Researcher: The target is UPF0235 protein GXY02_03690 from an Actinomycetota bacterium, possibly one domain of it: MTQTRDGGLSLAVWVTPGAQRSALAGVVDGRLRVRLAAPPVEGRANAELVRFVAQELRVTPRAVSLSAGGRSRRKLLHVAGVTLDDARRRLGL

The starting binder is: SNNFAAELGDGYTRREAEFDLREMYELAVKYLGEERARRLYREHRELAKRSPQAFLDAVDAFFESIAQ

Co-folded model of the target and the binder:
Amino acid sequence: MTQTRDGGLSLAVWVTPGAQRSALAGVVDGRLRVRLAAPPVEGRANAELVRFVAQELRVTPRAVSLSAGGRSRRKLLHVAGVTLDDARRRLGL
Amino acid sequence: SNNFAAELGDGYTRREAEFDLREMYELAVKYLGEERARRLYREHRELAKRSPQAFLDAVDAFFESIAQ
């Protein structure tokens, strides 16, 4: 997780779709794991990831975008309007 | 390039493989049924122990197959 030049955040997450609830699933060997309450259907899981991360970081969904990993379990997100320190606190890191 | 590949694939560990094996099993029960899920688990358990990196490729293919 790194701060970008525009003052936003670059966040790598590993996702498991198909869960009953979207939740932070902790950190396993330094990698943030996220369970998503969305079917493993392309687009649906990405939309839920954006919604859930925006909720956890207390930003609007428009502040969260998928930078890479559209069909992959490994996603890279950009999040505007949040500092690294605030993100660590809010994600429990 | 940035650290995207390094952050997302490089240094994949046995602990991560064991975590992902269980996640794969739970989804396989849901999408393939319990009998096939148990077979899938047994087939991949030794791969996860022996070569976490090779297992990462296999588990990613599984998740992609059910994402269709």

Modeller: Every structure and binding outcome here is computed rather than measured.

Researcher: Binder Glu16, in helix 2, lies against target Val28 and forms salt bridges with Arg31 and Arg33. What does Glu16Pro do to binding?

Modeller: Predicted binding strength decreases, and the mutant has no reliable pose. Proline removes the charge that complements those arginines and probably disturbs the helix. The starting binder remains the parent sequence.

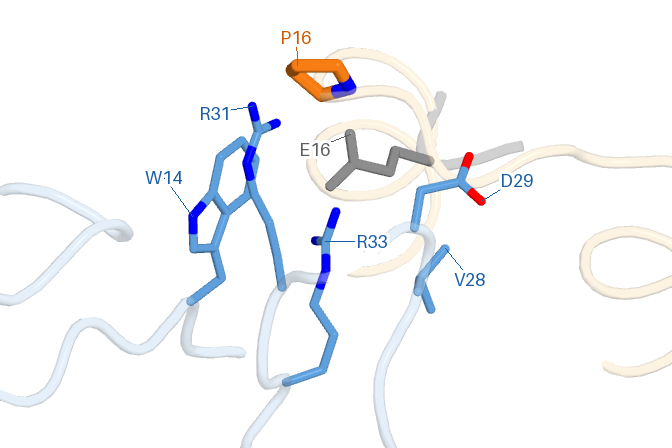
Glu16Pro overlaid on the parent pose by target Val28, Arg31 and Arg33, with the old side chain gray, the new one orange and target residues blue. The close-ups each come from a single predicted structure, whose polar contacts are dashed; only those that persist from model to model count as bonds in the text.

Researcher: In binder helix 4, Asp60 pairs with target Arg73, while Ile66 has no steady contact. Would I regret ordering Asp60Thr with Ile66Met?

Modeller: Probably; predicted binding gets worse. No convincing complex emerges. Neutral threonine cannot keep the salt bridge, though the methionine may contribute too.

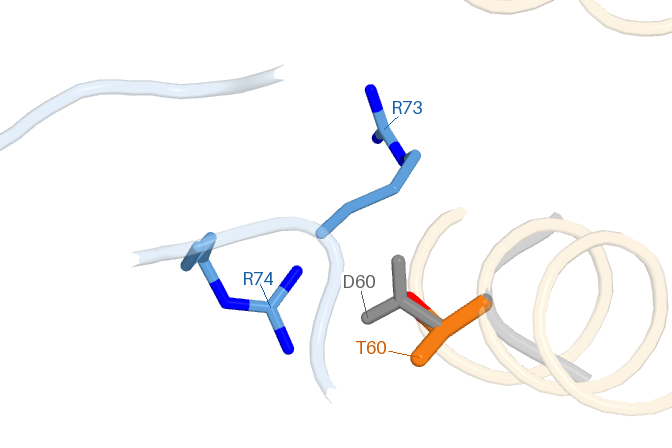
Asp60Thr overlaid on the parent pose near target Arg73 and Arg74.

Researcher: Binder loop residue Asp10 makes a backbone hydrogen bond with target Arg31. Would Asp10Ser make binding worse or better?

Modeller: Worse, by prediction, with the docking left uncertain. Serine has the same backbone, so that bond alone doesn't explain it. Aspartate may shape the loop or supply useful negative charge.

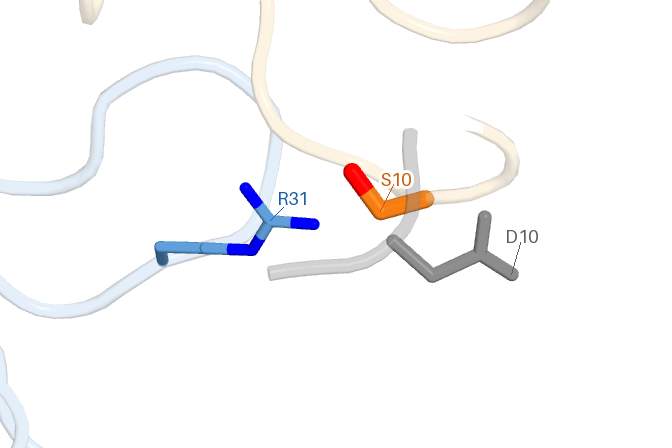
Asp10Ser overlaid on the parent pose beside target Arg31.

Researcher: Back to binder Asp60, the partner of target Arg73. Is the Asp60Trp mutant a poorer binder than the parent sequence?

Modeller: Yes, it is predicted to be poorer, and finds no dependable placement. Tryptophan and threonine differ greatly in size, but both lack the negative charge, which points to the lost salt bridge.

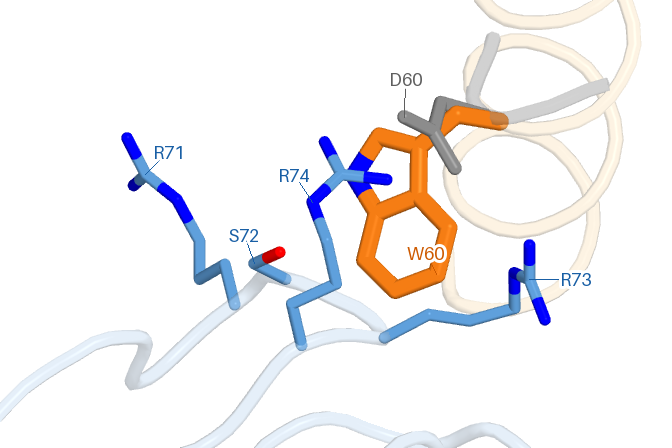
Asp60Trp overlaid on the parent pose near target Arg71, Ser72, Arg73 and Arg74.

Researcher: Binder Phe63, also in helix 4, rests against target Arg73. Is Phe63Ala predicted to be the better binder?

Modeller: No, it is predicted worse, with no clear binding mode. An aromatic ring offers arginine a broad, flat surface, which alanine's methyl group presumably cannot replace.

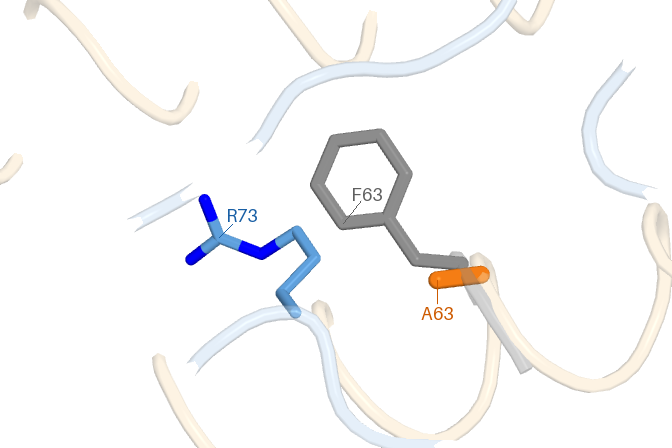
Phe63Ala overlaid on the parent pose beside target Arg73.

Researcher: In binder helix 2, Phe19 contacts target Val28 and Arg33, and Tyr31 has no lasting contact. Could Phe19Asp with Tyr31Ile boost affinity?

Modeller: No, the pair is expected to reduce it, and the pose becomes doubtful. Aspartate might suit an arginine, but it gives up the nonpolar cover over Val28. Neither replacement is isolated here.

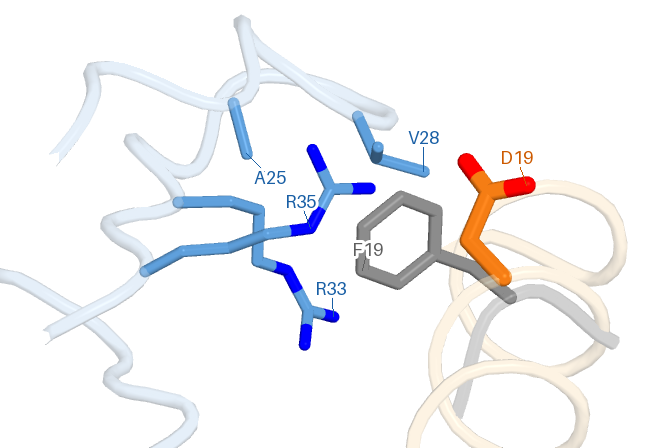
Phe19Asp overlaid on the parent pose near target Ala25, Val28, Arg33 and Arg35.

Researcher: Binder Phe4, in helix 1, touches target Ala68 and Leu76. Binder Val59, in helix 4, grazes Arg73, and loop residue Ala67 meets Pro40. What is the impact of Phe4Met, Val59Arg and Ala67Val?

Modeller: Modelled binding strength decreases, without a trustworthy pose. Arg59 would put positive charge beside target Arg73, a plausible cause, though the other replacements alter packing too.

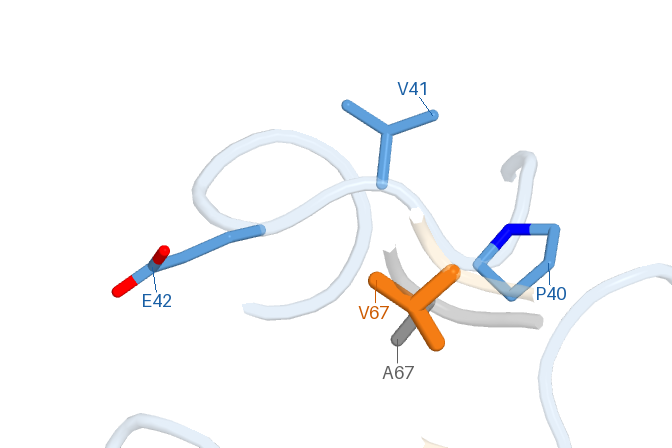
Ala67Val overlaid on the parent pose near target Pro40, Val41 and Glu42.

Researcher: Binder loop residue Tyr12 lies on target Trp14. In binder helix 2, Leu27 brushes target Thr16, Pro17 and Gly18, while Tyr31 has no steady partner. Would I regret Tyr12Arg, Leu27Met and Tyr31Asn?

Modeller: Probably; computed binding gets worse, and no firm pose appears. Trading an aromatic contact for positive charge near an arginine-rich surface may be responsible, but the effects can't be separated.

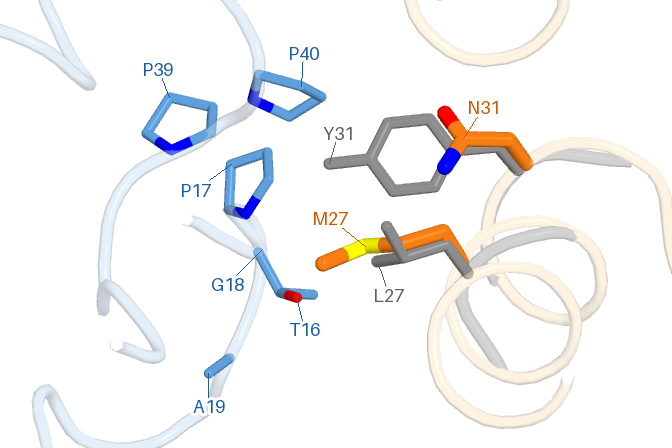
Leu27Met and Tyr31Asn overlaid on the parent pose near target Thr16, Pro17, Gly18 and Pro40.

Researcher: Binder loop residue Gly11 just reaches target Arg31, Glu16 pairs with Arg31 and Arg33, and Asp60 with Arg73. Would Gly11Glu, Glu16Gln and Asp60Gln bind worse or better?

Modeller: Worse, in the prediction, with an unresolved binding mode. Glutamine can hydrogen-bond but cannot form salt bridges, and the added glutamate apparently doesn't compensate. Losing glycine may also strain the loop.

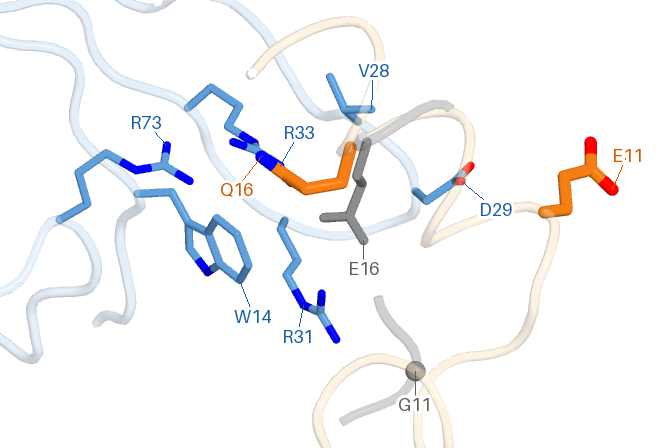
Glu16Gln and Gly11Glu overlaid on the parent pose near target Val28, Asp29, Arg31 and Arg33.

Researcher: Binder Phe19 covers target Val28 and Arg33, Leu27 skims Thr16 through Gly18, and Tyr31 lacks a regular contact. Is the mutant with Phe19Tyr, Leu27Ile and Tyr31Leu a poorer binder?

Modeller: Yes, predicted poorer, and it can't be placed with confidence. These replacements are fairly conservative, and the contacts offer no clear explanation. Position 19 may tolerate added polarity badly.

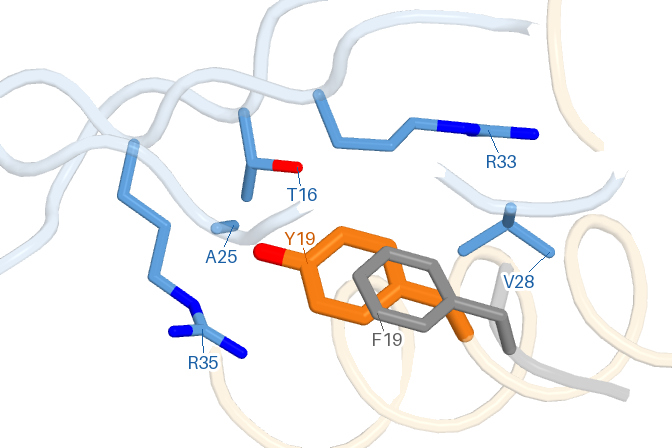
Phe19Tyr overlaid on the parent pose near target Ala25, Val28, Arg33 and Arg35.

Researcher: Binder Phe4 sits on target Ala68 and Leu76, while binder Tyr31 and Ile66 make no consistent contact. Is Phe4Met with Tyr31Leu and Ile66Asn predicted to be better?

Modeller: No, it is predicted worse, with no settled pose. Flexible methionine may fill that nonpolar patch less well, or asparagine may weaken the binder's own packing. The parent sequence is still the starting one.

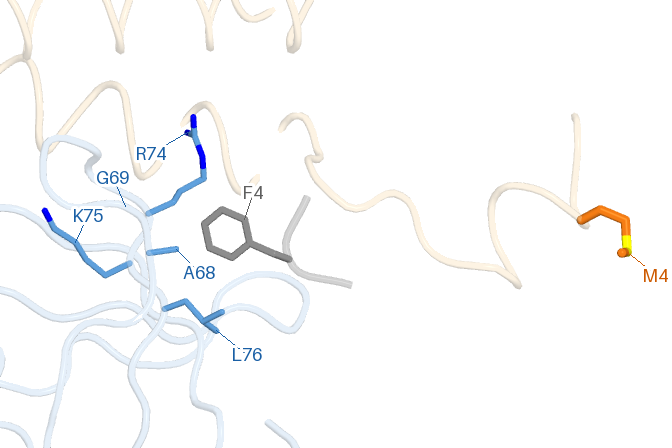
Phe4Met overlaid on the parent pose near target Ala68, Arg74 and Leu76.

Researcher: In binder helix 4, Val59 only grazes target Arg73, and Glu64 has no steady partner. Could Val59Tyr with Glu64Ala boost affinity?

Modeller: Yes, it is expected to, and this becomes the parent sequence. Tyr59 lies against Arg73, plausibly adding a cation–π interaction, while Ala64 makes no stable contact. The pose shifts: binder Ala6 gains a backbone hydrogen bond with target Arg31, and binder Glu7 contacts Met1 and hydrogen-bonds to its backbone. Either replacement could contribute.

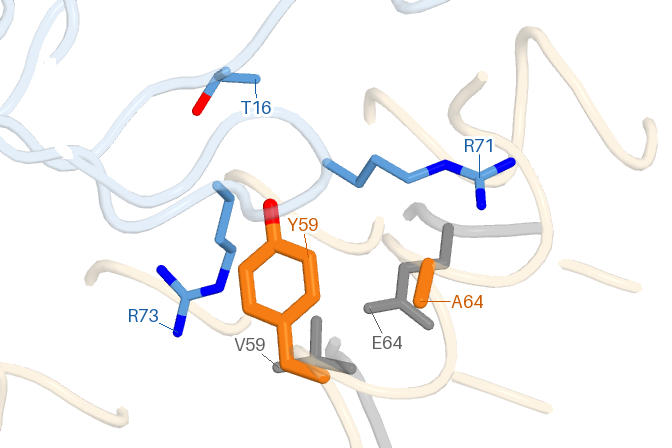
Val59Tyr and Glu64Ala with target Thr16, Arg71 and Arg73.

Researcher: Binder Leu56, in helix 4, touches target Trp14 and Arg74. What is the impact of Leu56Phe?

Modeller: Predicted binding strength decreases sharply, and the pose is no longer reliable. A rigid ring may fit poorly between those residues, even though it is hydrophobic like leucine.

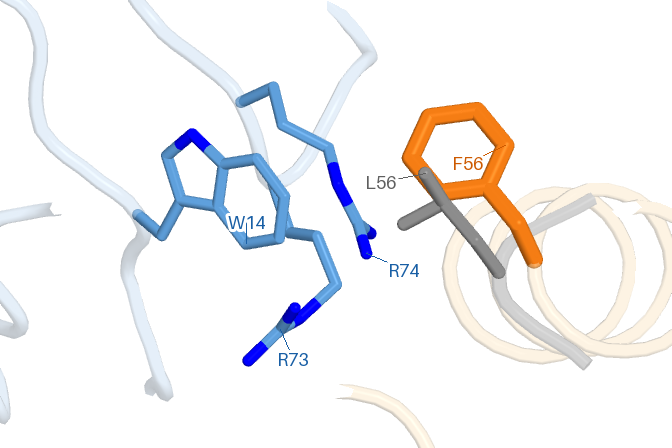
Leu56Phe beside target Trp14, Arg73 and Arg74.

Researcher: Binder Glu23, in helix 2, hydrogen-bonds to target Thr16 and pairs with Arg35. Binder Tyr59 lies on Arg73, and Asp60 bridges Arg73 and Arg74. Would I regret Glu23Arg, Tyr59Ile and Asp60Tyr?

Modeller: Probably; predicted binding gets far worse, with no credible complex. The mutant reverses the charge facing Arg35, neutralizes position 60 and removes the ring at 59. Any of these could hurt.

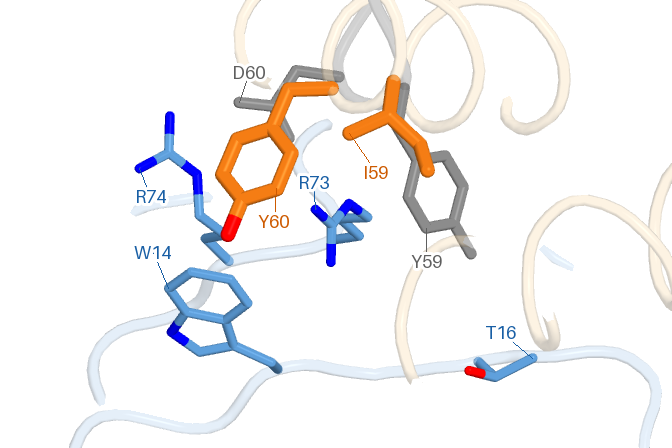
Asp60Tyr and Tyr59Ile overlaid on the parent pose near target Trp14, Thr16, Arg73 and Arg74.

Researcher: Binder Arg15, in helix 2, forms a salt bridge with target Asp29, and Ala64 has no regular contact. Would Arg15Asn with Ala64Glu bind worse or better?

Modeller: Neither; predicted binding is about the same. The binder adopts a different pose, where Asn15 has no steady contact and Glu64 pairs with target Arg33. One salt bridge may offset the other, though the new pose clouds the comparison. The parent sequence stays.

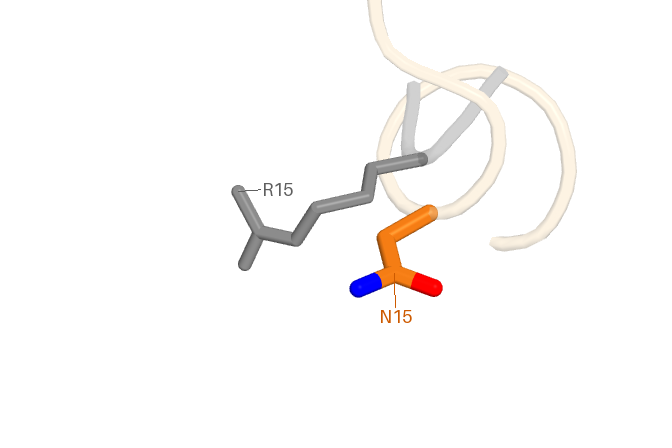
Arg15Asn with the old binder laid onto the new pose and no target residue close enough to draw.

Researcher: Binder Glu7, in helix 1, touches target Met1 and Ala12, with hydrogen bonds involving backbone at Met1 and Trp14. Binder Phe19 covers Ala25, Val28 and Arg33. Is Glu7Ile with Phe19Trp a poorer binder?

Modeller: Yes, far poorer by prediction, without a convincing pose. Isoleucine's side chain cannot hydrogen-bond, and tryptophan may crowd a site that suits phenylalanine. Their shares of the loss are unknown.

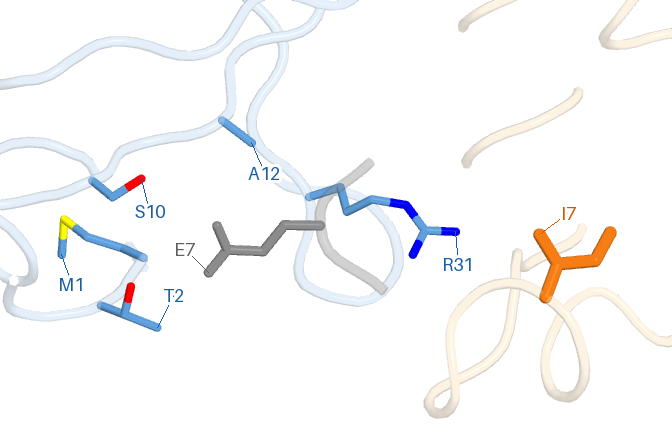
Glu7Ile overlaid on the parent pose near target Met1, Thr2, Ala12 and Arg31.

Researcher: Binder Arg15 pairs with target Asp29, Tyr31 now rests on Pro40, and Ala67 just brushes that proline. Is Arg15Asn with Tyr31Ile and Ala67Tyr predicted to be better?

Modeller: Yes, predicted better, so it becomes the parent sequence. Tyr67 spreads over target Pro40, Val41, Glu42 and Arg71 and hydrogen-bonds to the Gly70 backbone. Ile31 keeps the Pro40 contact, Asn15 only skims Val28 and Asp29, and binder Glu7 loses Ala12 and Trp14. Tyrosine's broad reach is the likeliest reason, though it isn't tested alone.

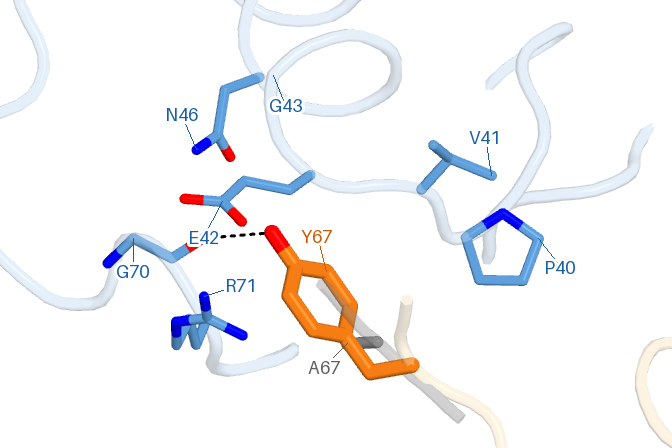
Ala67Tyr with target Pro40, Val41, Glu42, Gly70 and Arg71.

Researcher: Binder Leu56 still touches target Trp14 and Arg74. Could Leu56Arg boost affinity?

Modeller: Yes, predicted binding improves, and the replacement is kept. Arg56 lies against Trp14 and makes a backbone hydrogen bond with target Arg73, despite the like charge of nearby Arg74. Binder Asn15 also gains a hydrogen bond to Asp29. A slender, flexible side chain may fit where phenylalanine's ring did not, although that was tried in an earlier parent sequence.

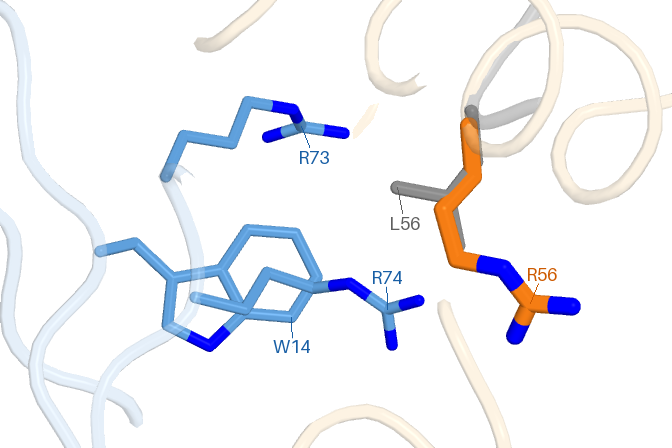
Leu56Arg beside target Trp14, Arg73 and Arg74.

Researcher: Which design is best overall?

Modeller: The one carrying Arg15Asn, Tyr31Ile, Leu56Arg, Val59Tyr, Glu64Ala and Ala67Tyr. It is predicted to bind far better than the start, with a confident interface: SNNFAAELGDGYTRNEAEFDLREMYELAVKILGEERARRLYREHRELAKRSPQAFRDAYDAFFASIYQ

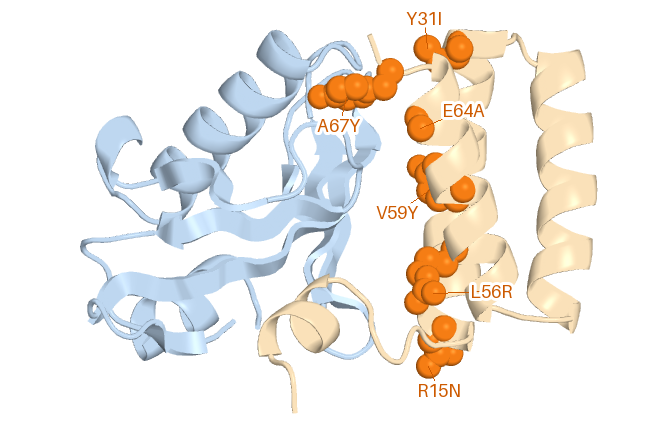
The final complex, with the target pale blue, the binder pale orange and side chains that differ from the start as orange spheres.

Researcher: What does this target want from a binder?

Modeller: The predictions favor acidic residues facing its arginines: binder Glu16 for target Arg31 and Arg33, Asp20 for Arg33 and Arg73, Glu23 for Arg35, and Asp60 for Arg73 and Arg74.

They also favor well-placed aromatic rings: binder Phe4 on target Leu76, Tyr12 on Trp14, Phe19 on Ala25, Val28 and Arg33, Tyr59 and Phe63 on Arg73, and Tyr67 across Pro40 to Glu42. At binder position 56, arginine is preferred beside Trp14, so positive charge can be tolerated locally.

The clearest things to avoid are proline at 16, serine at 10, phenylalanine at 56, losing the acid at 60 and losing the ring at 63. Replacing Phe4 or Phe19, or adding arginine at 12, 23 or 59, also looks unfavorable, though that evidence comes only from mutants with several replacements.